The target is a regulatory protein from Gammaproteobacteria, possibly just one domain of it. Its site is a mostly helical patch that mixes charged and nonpolar side chains.

Target sequence: MENLKHIIDSLGAAKVADLCGLSVRAVYKWRTSNSLPRTEYTGETRYSEILSQALEGSVSAEEIRHFSKPIKSGSAIIA

The binder is an antibody Fv, starting as: VH: QVQLQESGPGLVKPSETLSLTCAVSGHSISDGYLWGWIRQPPGRGLEWIGSIYYTGNTDTNPSLKSRATISVDTSKNQFSLKLNSVTAADTAVYYCAREDLEREAVDYWGQGTLVTVSS VL: DIQLTQSPSFLSASVGDRVTIICRASQGTDDPVAWYQQKPGKAPKLLIYANDNLESGVPSRFSGSGSGTEFTLTISSLQPEDFATYYCQQDTDDRLTFGQGTKVEIK

The two are predicted to dock like this:
């Protein structure tokens, strides 16, 4: 099953952090939540494009954004 | 049950290195948590020193980055702090901590160990 | 860098009072706030995480709210065991930041 956690594990959290210009702490939060930040969906950031390029296009940026969308609308509702 | 226990010398001379170890029990340090050091000068507030992931990656408070080193030993289920070139300003209770990345909070604290820097 | 400022830094209150502590972030982010209680000689204890979620075992008189730059801890009816120092904390992309603390003392 493709998901953001598997992508991060495949690339390595330190490499993802370096490519995205982030701390490793931020990437570990993505891994834990299996989601990208709100800024990715407002267009403020392009992390999904960076990840897709690092995967040499094997997963598209659109696919990454799709399955990395935050599910939570409140803290207790994830099913 | 998860427990964190600090150990190390309680008295350190100025200019020397403060060295602490946190032993983790009831949980593997190689799980998906961050492991942190937080200090509190007597009568003062809490200051985050830094955190480490079991793979060795760290984030450190910029104010302490030149002096602080955090390390992990997964075979011993421990992580450690070294703080170089200490002064009286480094006198504090030092806590080790488990940071839950999902809840974005510290859910377990050690009981704290006072380290006094005195000539 | 994000700074957290708590208001008030100190308050004097009576048992049964409603107490409100405000934590203000210097910049608005999507990062949630946690709240801790610390009694003298003890480690801090997690009360609230993710702005408004009550930690297991914490009495229901504690509640949290807020978003953006302003977050609130409320104690609906102060009890004798609630006299303590309270800290807010934010987990941002590269660090943990704590407020300076609010000491709640008996009037």
């Amino acid at each position: 099953m493709e998901n953001l956690k598997h992508i991060i594990d495949s690339l390595g959290a330190a490499k993802v952090a370096d490519l995205c210009g982030l701390s490793v702490r931020a990437v570990y939060k993505w891994r834990t939540s299996n989601s990208l930040p709100r800024t990715e969906y407002t267009g403020e950031t392009r992390y999904s494009e960076i990840l897709s390029q690092a995967l040499e296009g094997s997963v598209s940026a659109e696919e990454i954004r799709h399955f990395s969308k935050p599910i939570k609308s409140g803290s207790a509702i994830i099913a | 049950q998860v427990q964190l226990q600090e150990s190390g010398p309680g008295l350190v001379k100025p200019s020397e290195t403060l060295s602490l170890t946190c032993a983790v029990s009831g949980h593997s340090i190689s799980d998906g948590y961050l492991w942190g050091w937080i200090r509190q000068p007597p009568g003062r507030g809490l200051e985050w020193i830094g955190s480490i992931y079991y793979t060795g990656n760290t984030d450190t408070n910029p104010s302490l980055k030149s002096r602080a080193t955090i390390s992990v030993d997964t075979s011993k289920n421990q992580f450690s702090l070294k703080l170089n070139s200490v002064t009286a300003a480094d006198t504090a209770v030092y806590y080790c901590a488990r940071e839950d990345l999902e809840r974005e909070a510290v859910d377990y604290w050690g009981q704290g160990t006072l380290v006094t820097v005195s000539s | 860098d994000i700074q957290l400022t708590q208001s008030p830094s100190f308050l004097s209150a009576s048992v049964g009072d409603r107490v409100t502590i405000i934590c203000r972030a210097s910049q608005g982010t999507d990062d949630p706030v946690a709240w801790y209680q610390q009694k003298p000689g003890k480690a801090p204890k997690l009360l609230i995480y993710a702005n408004d979620n009550l930690e297991s075992g914490v009495p229901s008189r504690f509640s949290g709210s807020g978003s953006g730059t302003e977050f609130t801890l409320t104690i609906s009816s102060l009890q004798p065991e609630d006299f303590a120092t309270y800290y807010c904390q934010q987990d941002t992309d590269d660090r943990l930041t704590f407020g300076q603390g609010t000491k709640v003392e008996i009037k």

Every structure and outcome here is a computational prediction, with no assay behind it. Numbering runs sequentially along each chain, without an antibody scheme. Binder residues are marked heavy or light, and unmarked residues belong to the target.

The site takes in A13, A14, D18, the loop residue S23, and V24, R25, A26, Y28, K29, R31 and T32. The starting design is the first running best.

The first trial makes heavy S51I and heavy L101F, and the model expects binding to fall. Heavy S51 hydrogen-bonds to R25, which isoleucine's side chain cannot do, and heavy L101 rests against Y28 and T32, where phenylalanine needs more room. The variant has no reliable pose, so these are only possible causes.

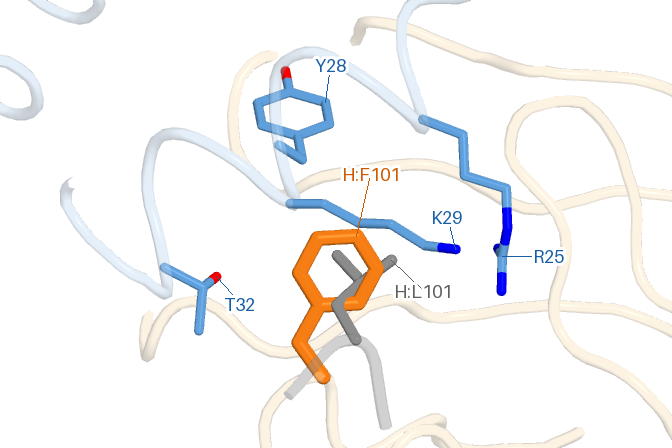
Heavy L101F beside R25, Y28, K29 and T32, with the old side chain gray, the new one orange and target residues blue. The close-ups each come from a single predicted structure, whose polar contacts are dashed; some don't hold up in repeat predictions, and the text doesn't count them.

The thing to know about heavy L34I with heavy Y53K is that the pair weakens the predicted interaction. Heavy L34 lies against R25 and heavy Y53 against Y28. Replacing a ring with a positive charge may suit this basic patch poorly, but the new pose is too uncertain to tell.

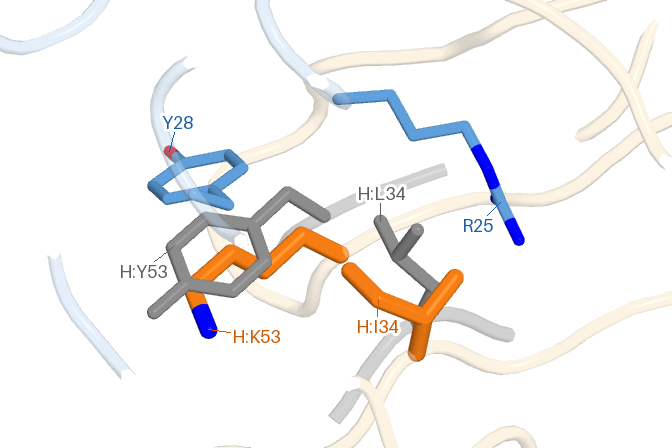
Heavy Y53K and heavy L34I with R25 and Y28.

As a result of heavy E99G and heavy L101Y, predicted affinity is lost. Glycine cannot keep heavy E99's salt bridge to R25, and tyrosine brings a larger side chain toward Y28 and T32. Again the model cannot place the binder with confidence.

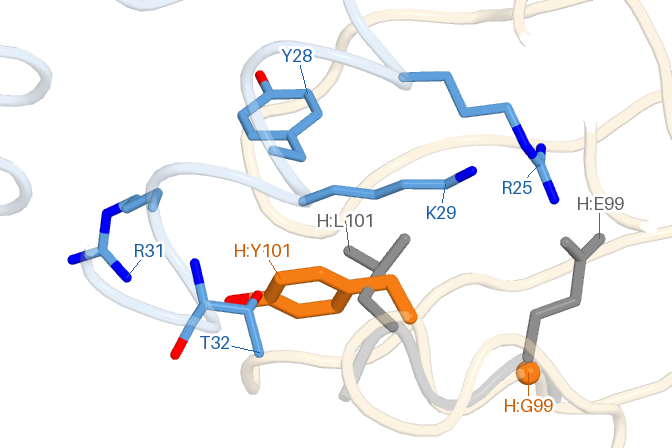
Heavy L101Y and heavy E99G, overlaid on the earlier pose near R25, Y28 and T32.

Relative to the running best, heavy T58N with light D94E is predicted to bind far better. Heavy 58 goes from no stable contact to grazing S23, while light 94 goes from grazing S23 and R25 to grazing R25 alone.

The larger changes lie elsewhere. Heavy Y53 gains packing against A14 and V24, and heavy T55 against A14. Heavy T55 and heavy N57 lose hydrogen bonds to Y28, as does heavy D59 to the R25 backbone. The heavy CDR-H2 loop may now cover the nonpolar surface better, though the substitutions' own contacts do not explain why. Both are carried forward.

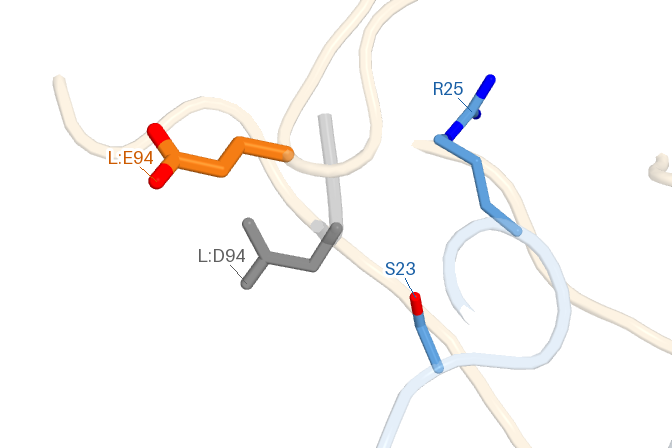
Light D94E beside S23 and R25.

It would seem that heavy E99S and light D93L leave predicted affinity much lower. Light 93 sits against A26 before and after, but serine at heavy 99 gives up the R25 salt bridge. Heavy E102 also loses a bridge to R31, and heavy T55 leaves A14. Extra packing by light D91 on R25 and K29 apparently cannot replace the charge pairs.

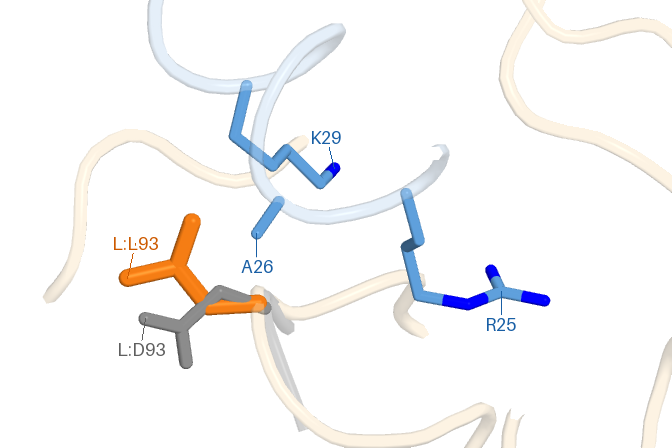
Light D93L with R25, A26 and K29.

With heavy D31E and heavy N57H in place, modelled binding rises. Heavy 31, previously without a stable contact, now brushes Y28. Heavy N57 lay against S23 and V24 and hydrogen-bonded to the backbone of L22 and V24. The histidine instead packs against A14, D18 and V24 and hydrogen-bonds to D18, plausibly because its ring offers both a flat face and polar nitrogens.

Heavy Y53 gains a hydrogen bond to Y28, while light D91 loses its K29 salt bridge. Neither substitution can be credited alone, and both join the running best.

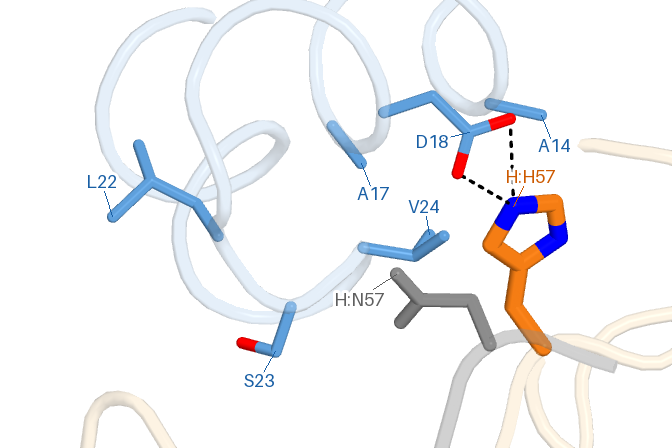
Heavy N57H among A14, D18, L22, S23 and V24.

For heavy S51P with heavy E104H, the model expects binding to fall sharply. The hydrogen bond from heavy S51 to R25 and the salt bridge from heavy E104 to K29 both vanish, and neither replacement holds a contact. Heavy L34 also leaves R25 and heavy Y53 leaves A14. New contacts from heavy T55 and heavy L101 seem poor compensation for depriving both basic residues of a partner.

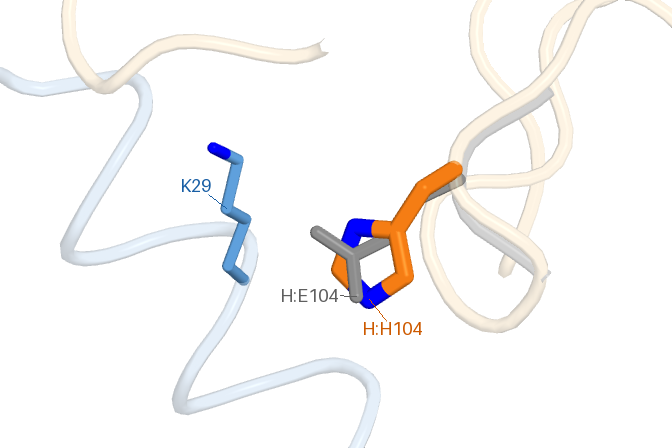
Heavy E104H near K29, with the old binder overlaid on the new pose.

The combination of heavy T55I and light D31A greatly weakens the predicted interaction. Heavy T55 sat against A14, whereas isoleucine only skims Y28, and alanine drops light D31's salt bridge to K29. Heavy Y53's hydrogen bond to Y28 goes too. A more hydrophobic side chain need not pack better.

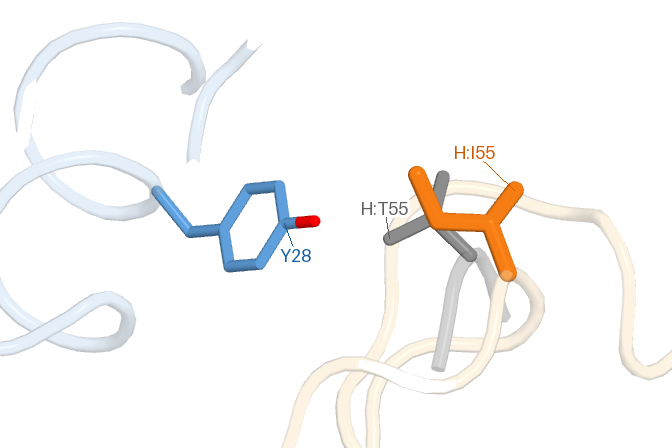
Heavy T55I near Y28, with the old binder overlaid on the new pose.

As a result of heavy L101W and heavy E102H, much predicted affinity is lost. Heavy L101 now lies against R25 and Y28, and tryptophan keeps Y28 but trades R25 for R31. Histidine gives up heavy E102's salt bridge to R31 and merely brushes T32. Packing against that arginine is probably no substitute for pairing with its charge.

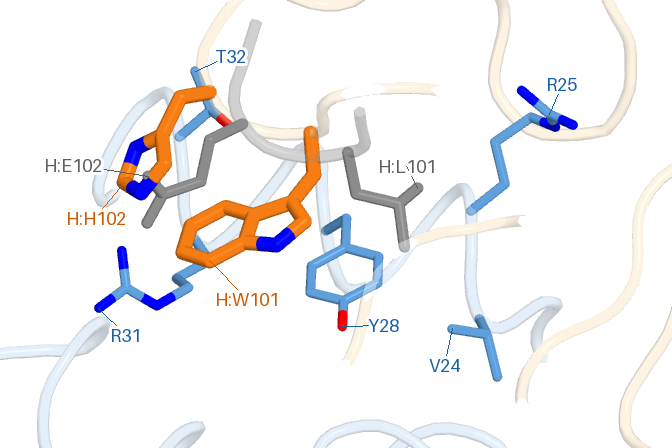
Heavy L101W and heavy E102H with R25, Y28, R31 and T32.

Relative to the running best, heavy Y53D with heavy E102R is expected to bind far worse. The tyrosine covered A14, V24 and Y28 and hydrogen-bonded to Y28, while the short, charged aspartate hardly reaches A14 and V24. The new arginine leans on Y28 but puts a positive charge near R31, likely turning attraction into repulsion.

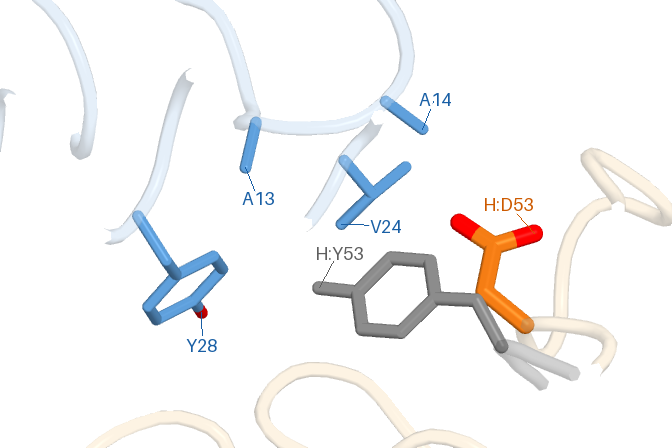
Heavy Y53D with A13, A14, V24 and Y28.

Heavy E99G and light D31N appear to leave predicted affinity much lower. Glycine removes a salt bridge to R25, and light L96 loses its packing there. Asparagine only grazes K29, where aspartate formed a salt bridge. Since those two side chains are similar in shape, charge may be what counts at light 31.

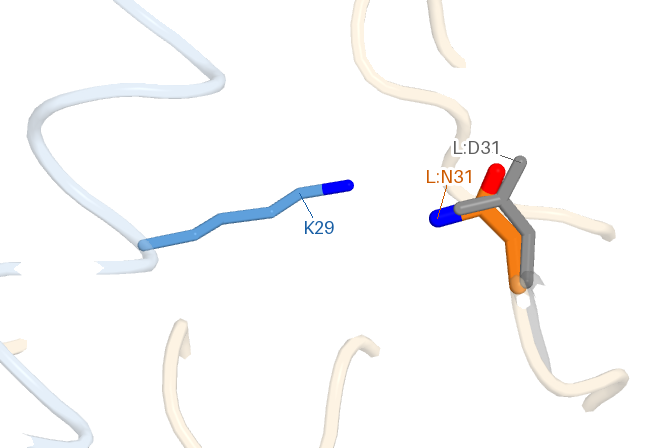
Light D31N near K29, with the old binder overlaid on the new pose.

With heavy T55F and light R95D in place, modelled binding falls steeply. Light 95 only skims R25 in either form. Phenylalanine, like isoleucine earlier, abandons A14 and brushes Y28. Heavy Y53 also leaves A14, and heavy G32 loses its backbone hydrogen bond to Y28, suggesting that bulk at heavy 55 unsettles its surroundings.

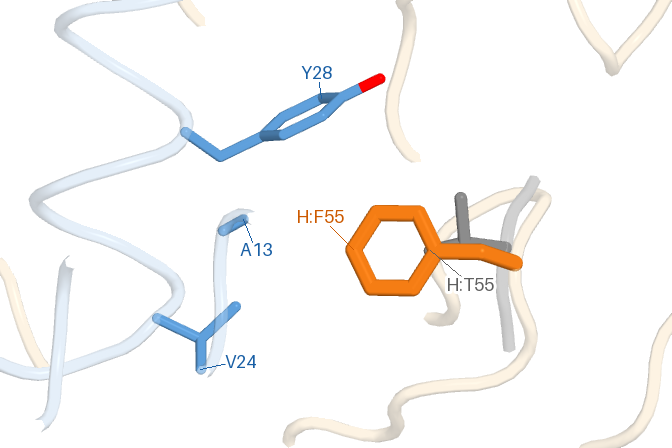
Heavy T55F near A13, V24 and Y28, with the old binder overlaid on the new pose.

For light D30N with light R95H, the model expects binding to hold about steady. Light D30 formed a salt bridge with R38 at the start, but here neither it nor asparagine has a lasting contact. Light 95 still just grazes R25. Charges this peripheral seem to matter little, and the running best stands.

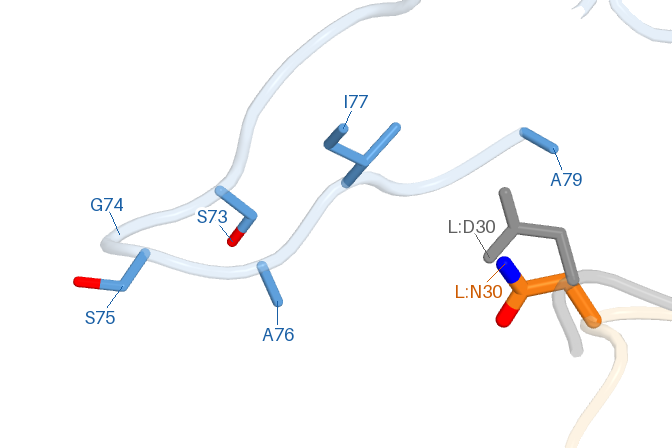
Light D30N with the target's S73, G74, S75, A76, I77 and A79.

Together, heavy D59Y and heavy E99R greatly weaken the predicted interaction. Both original acids form salt bridges with R25, so the substitutions remove two partners and add a like charge. That is a plausible cause, although no trustworthy pose emerges.

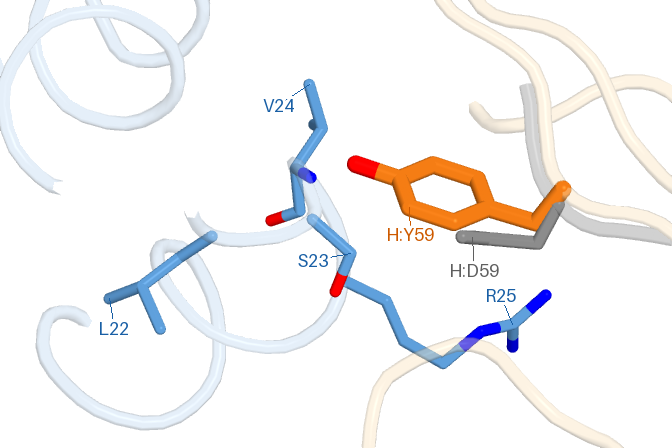
Heavy D59Y, overlaid on the earlier pose near L22, S23, V24 and R25.

As a result of heavy L34F and heavy S51R, a great deal of predicted affinity is lost. The leucine packs against R25 and the serine hydrogen-bonds to it. Larger side chains, one of them positive, might crowd and repel R25, but the variant's pose is unresolved.

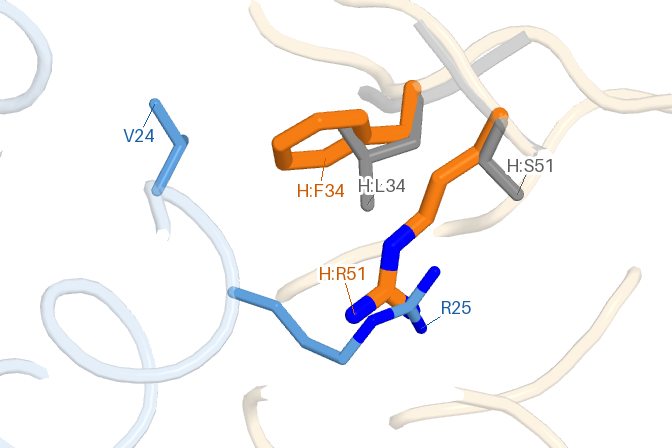
Heavy L34F and heavy S51R, overlaid on the earlier pose near V24 and R25.

Relative to the running best, heavy L101I with light D31K probably binds worse, according to the model. Isoleucine keeps leucine's contact with Y28 but misses R25, and lysine just touches K29 where aspartate paired with it. Light D91 regains its K29 salt bridge and heavy E104 packs there, which may cushion the loss.

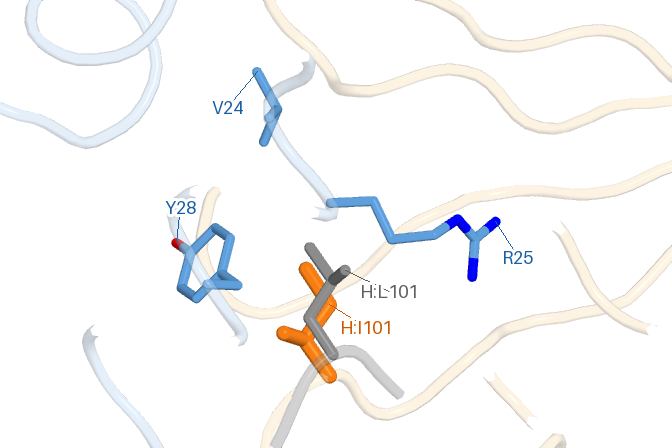
Heavy L101I with V24, R25 and Y28.

It would seem that heavy H57N and light E94D, both returns to starting residues, leave predicted affinity about where it was. Asparagine loses histidine's packing on A14 and D18 but keeps V24 and the hydrogen bond to D18. Light 94 still only grazes S23 and R25, and light D91 recovers its K29 bridge. Unless their effects cancel, neither heavy H57 nor light E94 is essential to the earlier gains. The running best is retained.

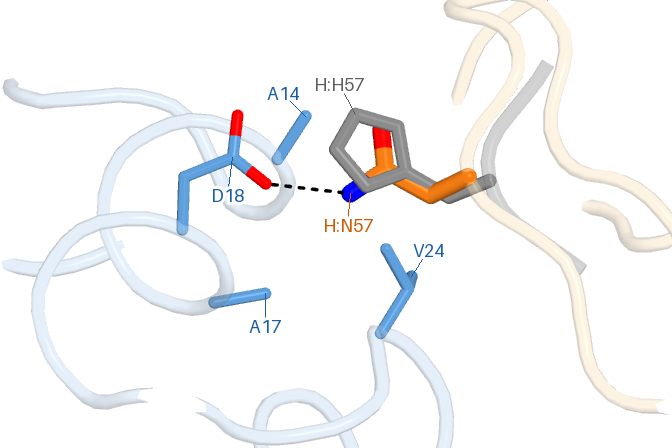
Heavy H57N with A14, A17, D18 and V24.

The best design overall carries heavy D31E, heavy N57H, heavy T58N and light D94E. It has a confidently modelled interface and is predicted to bind far better than the start.

Final sequence: VH: QVQLQESGPGLVKPSETLSLTCAVSGHSISEGYLWGWIRQPPGRGLEWIGSIYYTGHNDTNPSLKSRATISVDTSKNQFSLKLNSVTAADTAVYYCAREDLEREAVDYWGQGTLVTVSS VL: DIQLTQSPSFLSASVGDRVTIICRASQGTDDPVAWYQQKPGKAPKLLIYANDNLESGVPSRFSGSGSGTEFTLTISSLQPEDFATYYCQQDTDERLTFGQGTKVEIK

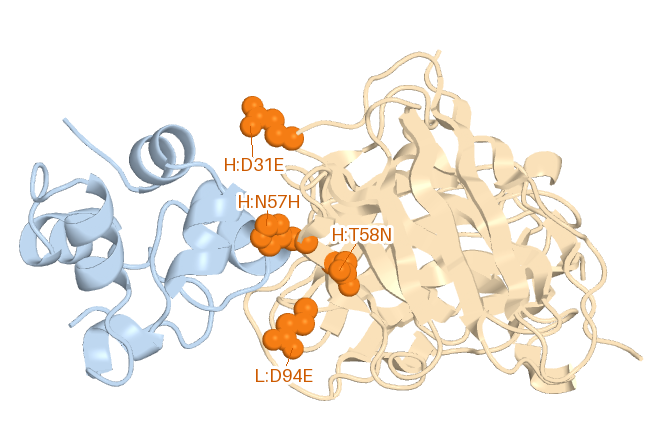
The final complex, with the target pale blue, the binder pale orange and side chains that differ from the start as orange spheres.

Because substitutions came in pairs, preferences at single positions remain inferences. The predictions chiefly favor acids facing the target's basic residues: heavy D59, heavy E99 and light D91 at R25, heavy E104 and light D31 at K29, and heavy E102 at R31. Around R25 they also favor a small hydrogen-bonding serine at heavy 51 and leucines at heavy 34 and heavy 101, with light L96 packing alongside.

The surface of A14, V24 and Y28 appears to suit tyrosine at heavy 53 and a compact threonine at heavy 55. Heavy 57 can take histidine or asparagine, each hydrogen-bonding to D18, while light 30, light 94 and light 95 look tolerant of modest changes. The predictions disfavor neutralizing or reversing the salt-bridging acids, putting a charge at heavy 53, and adding bulk at heavy 34, 51, 55 or 101.